# Substitutions in a minibinder against a Bacteroidota DUF1697 domain-containing protein

Target sequence: MNQFVIFLRGVNVGGNATVKMDVLKKSLAENGCRQVITYINSGNIWVTTENDQKTTIKIIKEIIQLKFGITVEMILKTKEELSEIITHDPFDPKETTDPSRKIVMMLSKTIDSVKMDAFKKEAKWNEIYRFAGNLLYVYYPDGAGRSKFTNNFVENKLQVVSTARNWNTLQKMIDLFAPATN

Starting binder: MDDFIDFLEEKFAQGDFNEEARSLAKAILRLLRKARERGGGFSESEREALMYLLFRFIQALRRQASQ

A model of the two together, with the target as the first chain:
């Protein structure tokens, strides 16, 4: 059995991409996924399945299109990859003291050094950011509410699919993988 | 309250709010962070302001969804 975390891009926020998480959860269970857990309305999904990554993504896309009539991009991580996001935090903790202001953007692919260098040279940001493989860690010293350093900006500039999650959201997803102990 | 702070910061970083929703969400977040600094309490006037802002925020999200 494989354990995957799926992060849906751009669902259930004021837009037309409404995905009822209870319907999705039931449909996944009917299609060979086990131990399906959803966390909050932003499209965070925990599954255990016999299927590989590619097949799991295909099943989820097909269910969402069938049940909700939309096409949704997503990023899939293994349990180990999710844990590595937290343990391989590239920030100096003295620079990034408020985890509610720390965001991880999970990218569909690793950014080559030419694009990365161009990205860094094009603008000066108050935000602190680090590329690490297919991840972009961002810290918002003044909060993200006034920032133009958004997931949409990153997708457009780098020509990737990206989905952003708050540090504490990722930590809670990791906690959901932990066996219950009494 | 900390969960809602995290949610709002995540949604800001995603860039999904239109200008109206973003403005209301920023006002809500300011109240939440202020209360957290004081140990988590709201005065009666702050509670009333928060409830009003939340009502307006929900209406703003509905208007955004109907665009």
């Amino acid at each position: 059995m494989n354990q995957f975390v799926i992060f849906l891009r751009g669902v259930n926020v004021g837009g037309n991409a409404t995905v009822k998480m209870d319907v999705l959860k039931k449909s996944l269970a009917e299609n060979g996924c086990r131990q399906v857990i959803t966390y909050i309305n932003s499209g965070n999904i925990w599954v255990t399945t016999e299927n590989d990554q590619k097949t799991t993504i295909k099943i989820i896309k097909e269910i969402i299109q069938l049940k909700f009539g939309i096409t949704v991009e997503m990023i899939l991580k293994t349990k180990e990859e999710l844990s590595e996001i937290i343990t391989h935090d590239p920030f100096d903790p003295k620079e990034t003291t408020d985890p509610s202001r720390k965001i991880v953007m999970m990218l569909s692919k690793t950014i080559d050094s030419v694009k990365m260098d161009a990205f860094k040279k094009e603008a000066k940001w108050n935000e602190i950011y680090r590329f690490a493989g297919n991840l972009l860690y961002v810290y918002y010293p003044d909060g993200a509410g006034r920032s133009k350093f958004t997931n949409n900006f990153v997708e457009n500039k780098l020509q990737v699919v990206s989905t952003a999650r708050n540090w504490n959201t990722l930590q809670k997803m990791i906690d959901l993988f932990a066996p219950a102990t009494n | 309250m900390d969960d809602f702070i995290d949610f709002l910061e995540e949604k800001f970083a995603q860039g999904d709010f239109n200008e109206e929703a973003r403005s209301l969400a920023k006002a809500i977040l300011r109240l939440l962070r202020k209360a957290r600094e004081r140990g988590g309490g709201f005065s009666e006037s702050e509670r009333e302001a928060l409830m009003y802002l939340l009502f307006r925020f929900i209406q703003a999200l509905r208007r955004q969804a109907s665009q």

All structures and binding outcomes here are computational predictions, and none has been measured.

## Around the target's G145 and R146

The binder is altered by K26V, in helix 2, where the lysine rests against target G145. Its predicted grip on the target is thereby tightened. Valine keeps that contact, and binder E19 gains a salt bridge to target R146. Removing a positive charge near this arginine may be what helps. This design becomes the parent sequence, the one on which further substitutions are made.

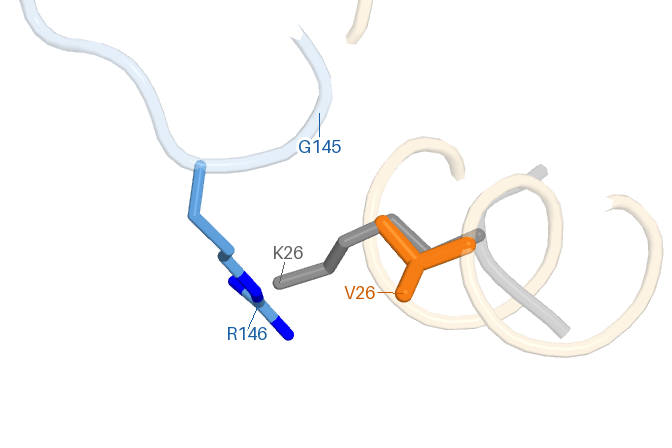
K26V beside target G145 and R146, with the old side chain gray, the new one orange and target residues blue. In every panel, a dashed line is a polar contact in that particular model; the text follows the consensus of the predictions, so the two can differ.

The next design is D6N/F12Y/R22F. In helix 1, D6 hydrogen-bonds to target N168 and F12 lies against target A144 and G145, while R22 in helix 2 sits near the like charge of target R146. With the parent sequence as the baseline, the trio sharply lowers predicted affinity. No reliable binding mode emerges, so the cause cannot be traced to one substitution.

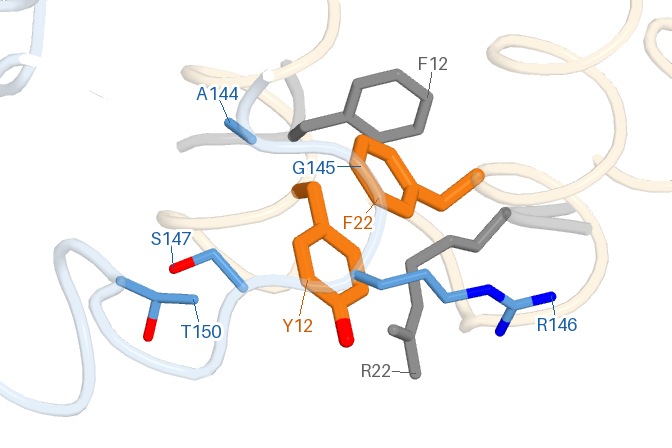
F12Y and R22F, laid onto the earlier pose, near target A144, G145 and R146.

## The first helix and its neighbors

A13F/D16N/E19D/R33Q changes four contacts. Binder A13 nestles against target I103 and Y140, loop residue D16 touches target V13, and E19 pairs with target R146. R33, in helix 2, bonds to target D98 and S100 but lies close to the positive target R101. Against the parent sequence, this variant loses heavily on predicted affinity. Its placement is uncertain, though one plausible cause is that phenylalanine overfills the alanine's space.

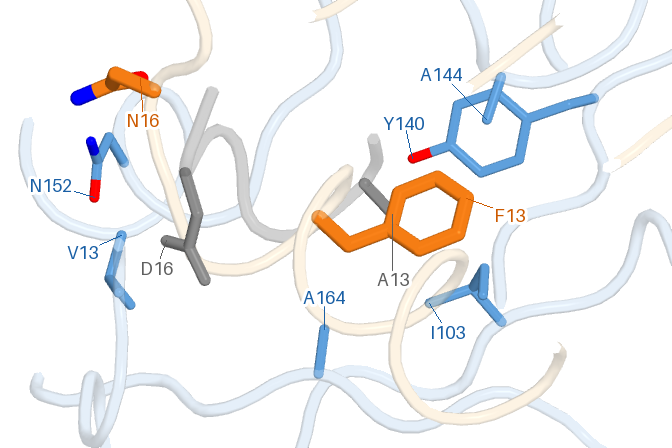
A13F and D16N among target V13, I103, Y140 and N152.

The binder is next altered by E10H/D16F/R33Q/A65Q. Besides D16 and R33, this replaces E10 in helix 1, which hydrogen-bonds to target T169 and the N166 backbone, and A65 in helix 3, which grazes target G14 and G15. The predicted grip is greatly loosened, and the complex cannot be modelled with confidence. Losing the glutamate's bonds may contribute.

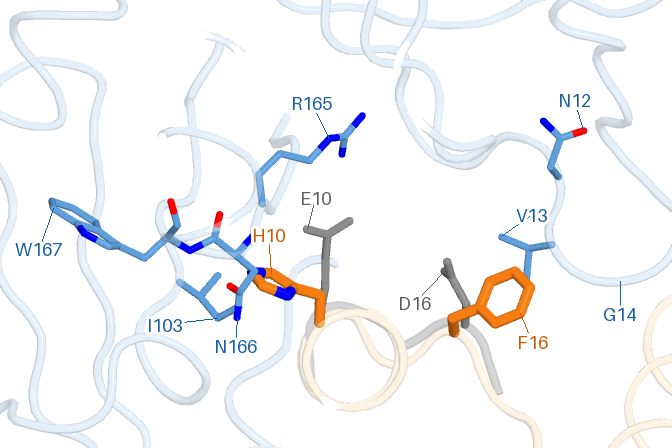
E10H and D16F, overlaid on the earlier pose, near target V13, R165 and N166.

## Facing the target's R101

In F12L/R30D/L31V/R33Y, F12 starts against target A144 and G145, and R33 beside target D98, S100 and R101. R30 and L31, in helix 2, have no lasting target contact. Relative to the parent sequence, the set raises predicted affinity. L12 keeps the phenylalanine's contacts, D30 forms a salt bridge with target R146 as E19 loses its own, and V31 stays out of contact. Y33 hydrogen-bonds to target R101, which also pairs with binder E9. Removing two arginines opposite target arginines probably improves the charge match, although no substitution is isolated. All four are carried forward.

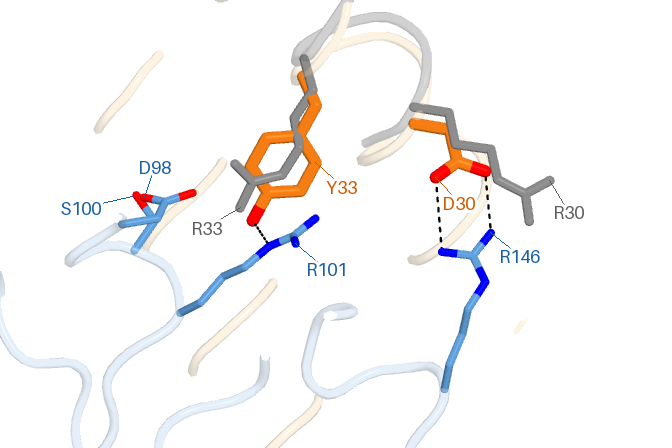
R33Y and R30D with target D98, S100, R101 and R146.

E9K/A13S/R22E/Y33L replaces both binder partners of target R101, E9 and Y33. It also changes A13, against target I103 and Y140, and R22, which now bonds to the target G145 backbone. This variant loses to the parent sequence by a wide margin in predicted affinity. No dependable pose is found, but a lysine facing R101 could well be repelled.

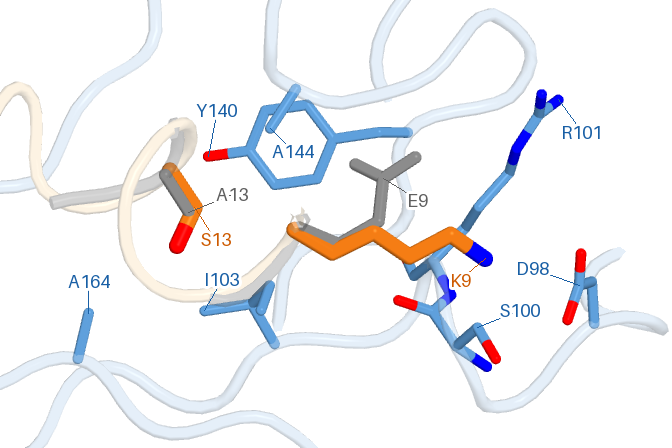
A13S and E9K, superimposed on the earlier pose, near target R101, I103 and Y140.

The binder is then altered by E10Q/Q14N/Y33F. E10 hydrogen-bonds to target S42, T169 and the N166 backbone, Q14 to the backbones of target N152 and A164, and Y33 to target R101. The modelled grip is thereby loosened. Q10 loses the T169 bond, N14 loses the N152 bond, and F33 still touches R101 but has no hydroxyl to bond with it. Even conservative substitutions appear costly when together they thin out the polar network.

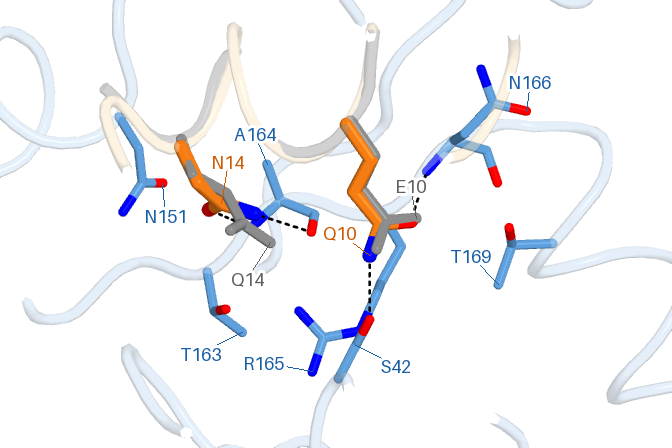
E10Q and Q14N with target S42, A164, N166 and T169.

## Beside the target's V13 loop

K11V/F17L/M51R changes three parts of the binder. K11 in helix 1 only brushes target V11, N12, V13 and S42, loop residue F17 leans on target V13, and M51 in helix 3 has no regular partner. Taking the parent sequence as the baseline, the set raises predicted affinity. None of the new side chains holds a target contact. Binder Q14 gains one with target N151, while D16 leaves target V13 and E9 loses its salt bridge. The loop may settle differently, but the contacts do not clearly explain the gain. This design becomes the parent sequence.

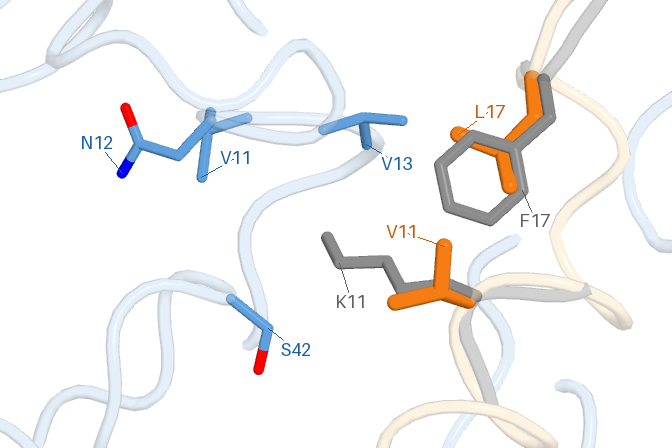
K11V and F17L near target V11, N12, V13 and S42.

D16L replaces an aspartate that now forms a salt bridge with target R9 and a hydrogen bond with target N152. Against the parent sequence, the variant roughly ties on predicted affinity. Leucine lies against target G10 and V13 instead, so nonpolar contact may offset the lost bonds. The parent sequence keeps D16.

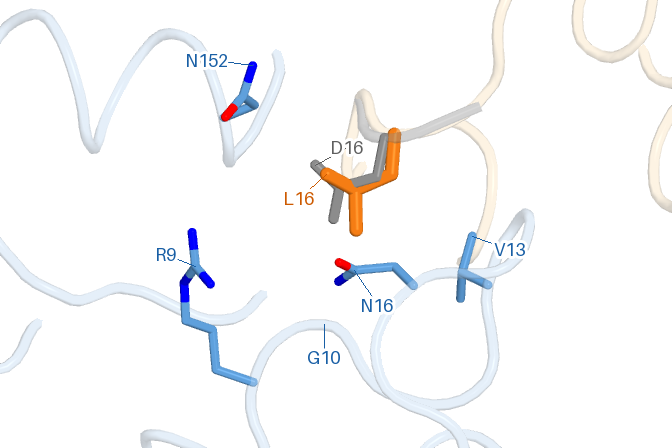
D16L among target R9, G10, V13 and N152.

## Along helices 1 and 2

The binder is altered by D6H, at an aspartate that hydrogen-bonds to target S100, N166 and N168. Its predicted grip is thereby loosened. Histidine bonds to target Y39 and still touches N168, but the original bonds disappear, and binder E9 and L12 lose contact with target A144. The larger ring seems to shift helix 1.

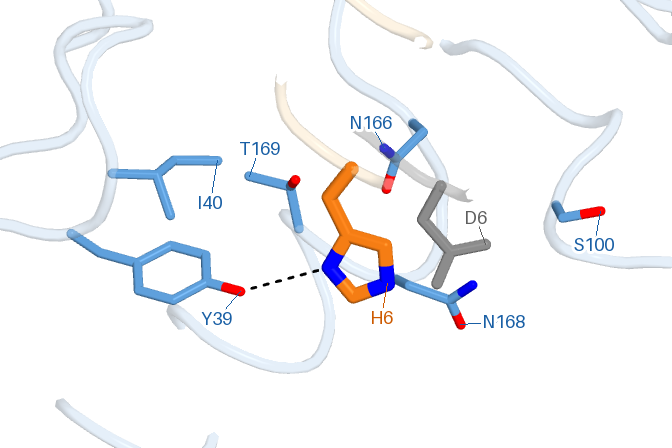
D6H with target Y39, S100, N166 and N168.

Next comes L12I/L17F/D30E/R36K. L12 covers target A144 and G145, L17 has no persistent contact, D30 pairs with target R146, and R36 bonds to target D98 and S100. Compared with the parent sequence, these substitutions lower predicted affinity. F17 regains target V13, but I12 loses G145, E30 hardly reaches R146, and K36 holds neither partner. Side-chain geometry probably matters here, since both salt bridges are lost with the charges unchanged.

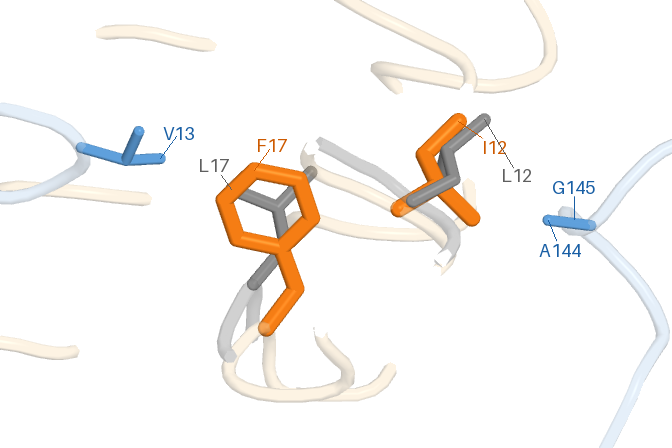
L12I and L17F beside target V13, A144 and G145.

E19D/K34R/E37D changes three helix 2 residues that make no sustained target contact. The variant about ties with the parent sequence on predicted affinity and is not kept. The new residues also stay clear of the target, which likely explains why these like-for-like exchanges are tolerated.

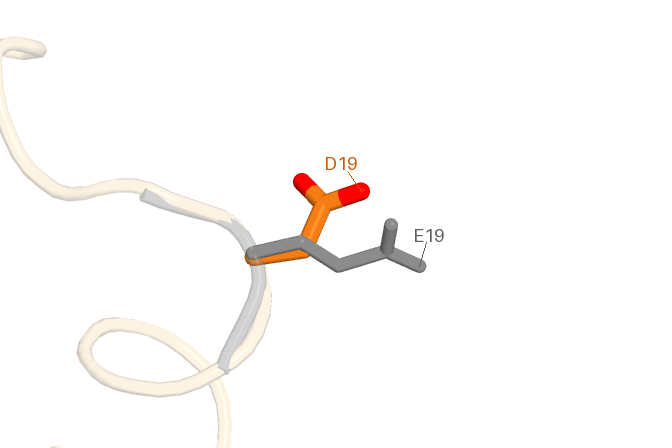
E19D, with no target residue close enough to draw.

The binder is now altered by E9D/E10K/A13S/R22Y. E9 and R22 bond to the backbones of target A144 and G145 respectively, E10 to target S42, N166 and T169, and A13 touches target I103 and Y140. The predicted grip is loosened drastically, leaving no trustworthy pose. Reversing the charge at position 10, next to target R165, is one suspect among several.

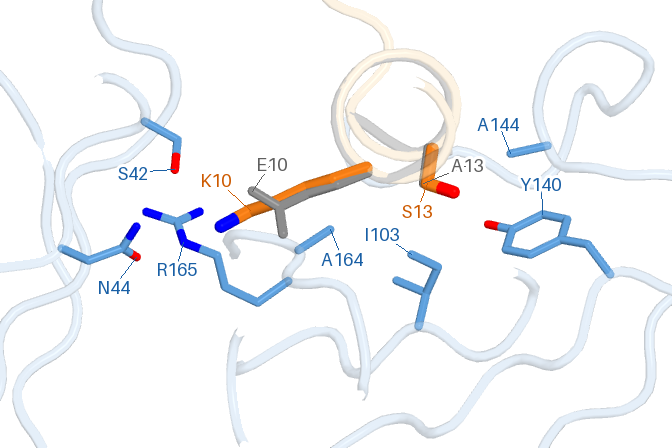
E10K and A13S, placed on the earlier pose, near target S42, I103, Y140 and R165.

## From the binder's N terminus into helix 2

F7Q replaces a helix 1 phenylalanine with no stable target contact. With the parent sequence as the baseline, it keeps predicted affinity about level. Glutamine touches target I40, apparently to little effect, and is not adopted.

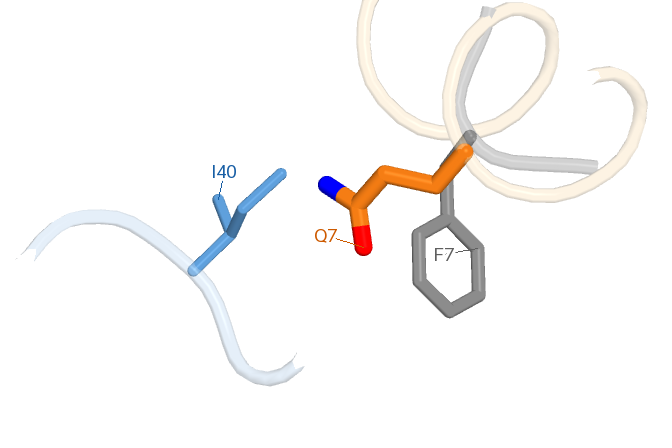
F7Q next to target I40.

D3E lengthens a helix 1 side chain that forms a salt bridge with target K172. Against the parent sequence, the variant essentially ties on predicted affinity. Glutamate loses the bridge and only skims target Y39, suggesting that this ion pair adds little. D3 stays.

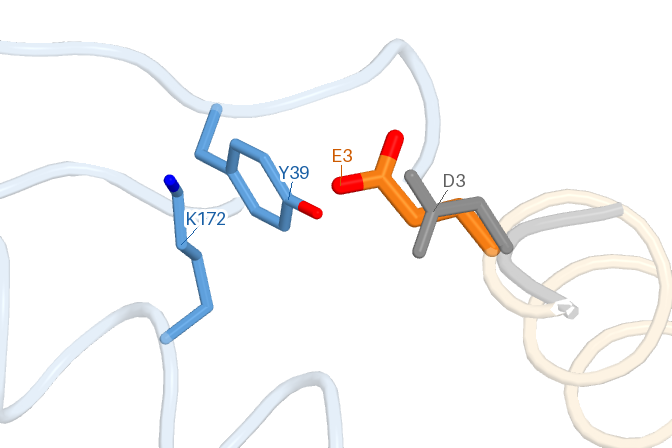
D3E with target Y39 and K172.

The binder is altered by K34R alone, at a helix 2 lysine that does not engage the target. Its predicted grip is kept much as it was. Arginine finds no partner either and preserves the charge, and the parent sequence is unchanged.

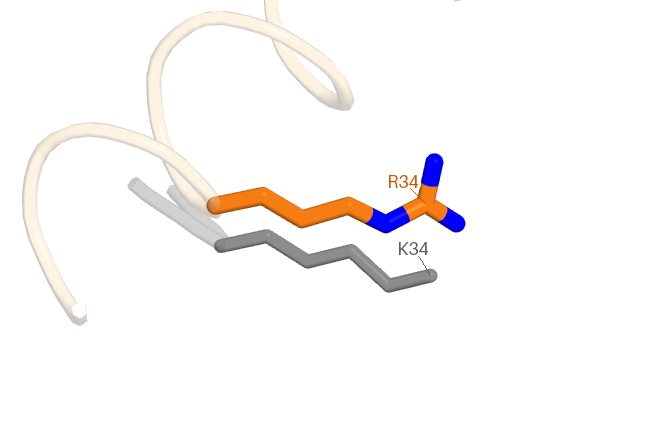
K34R, with no target residue near enough to show.

A13L enlarges the alanine that sits against target I103 and Y140 and shares a backbone hydrogen bond with target N151. Relative to the parent sequence, it lowers predicted affinity steeply. Leucine keeps these contacts and adds target A144, but binder D6 loses target S100, and D3 moves from target K172 to Y39 and I40. The extra bulk seems to displace helix 1, which would also fit the poor result of the design containing A13F.

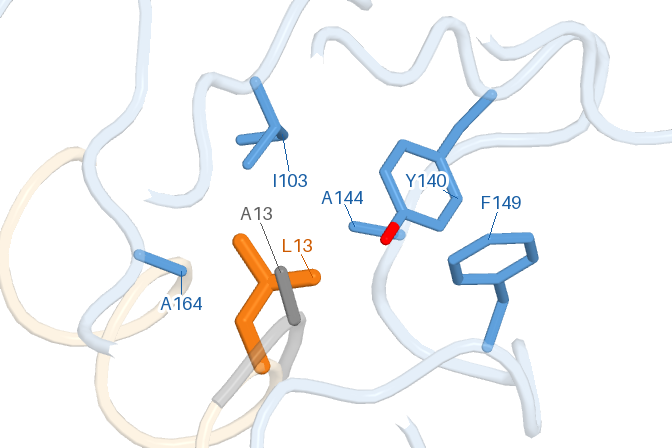
A13L among target I103, Y140, A144 and F149.

R22K replaces the arginine that hydrogen-bonds to the target G145 backbone. Against the parent sequence, the variant approximately ties on predicted affinity. Lysine makes only glancing contact with G145, so that bond appears dispensable. The substitution is not carried forward.

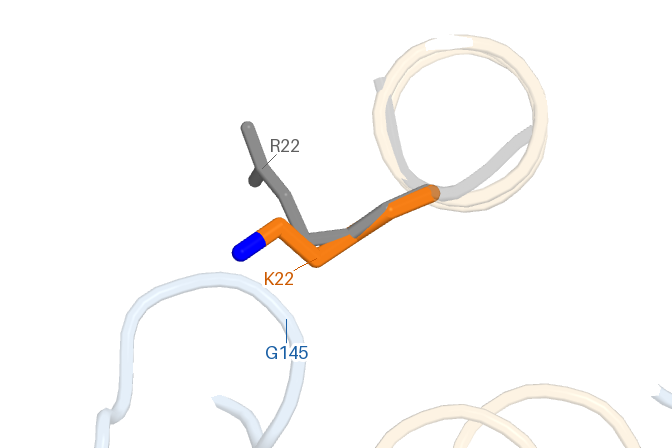
R22K beside target G145.

## What the target asks of a binder

The best design carries K11V/F12L/F17L/K26V/R30D/L31V/R33Y/M51R. It has a confidently modelled interface and is predicted to bind far better than the starting binder.

Final sequence: MDDFIDFLEEVLAQGDLNEEARSLAVAILDVLYKARERGGGFSESEREALRYLLFRFIQALRRQASQ

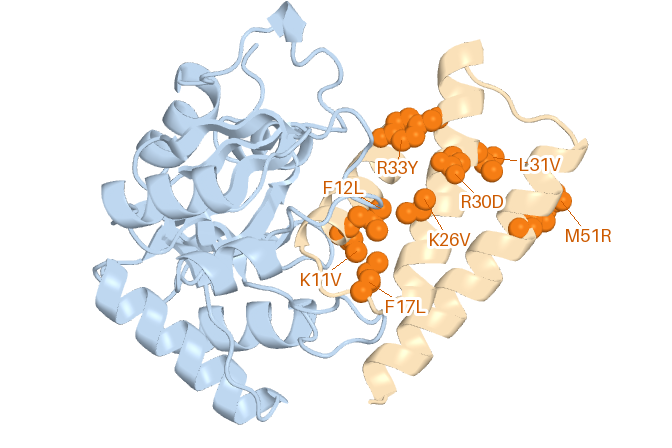
The final complex, with the target pale blue, the binder pale orange and side chains that differ from the start as orange spheres.

The predictions favor a closely seated helix 1. Single substitutions support aspartate at binder position 6, bonding to target S100, N166 and N168, and a small alanine at 13, against target I103 and Y140. Combined substitutions suggest keeping E10 for target S42, N166 and T169, Q14 for target N152 and A164, and E9 and L12 beside target A144.

On helix 2, they favor valine over lysine at 26, against target G145. On evidence from grouped changes, they also favor aspartate at 30 for target R146, tyrosine at 33 for target R101, and arginine at 36 for target D98. Positions 3, 7, 16, 19, 22, 34 and 37 each tolerate at least one alternative.

The modelled results argue against bulk at 6 and 13, and more tentatively against positive charges facing target R101, R146 or R165, or exchanges that sacrifice several polar contacts at once.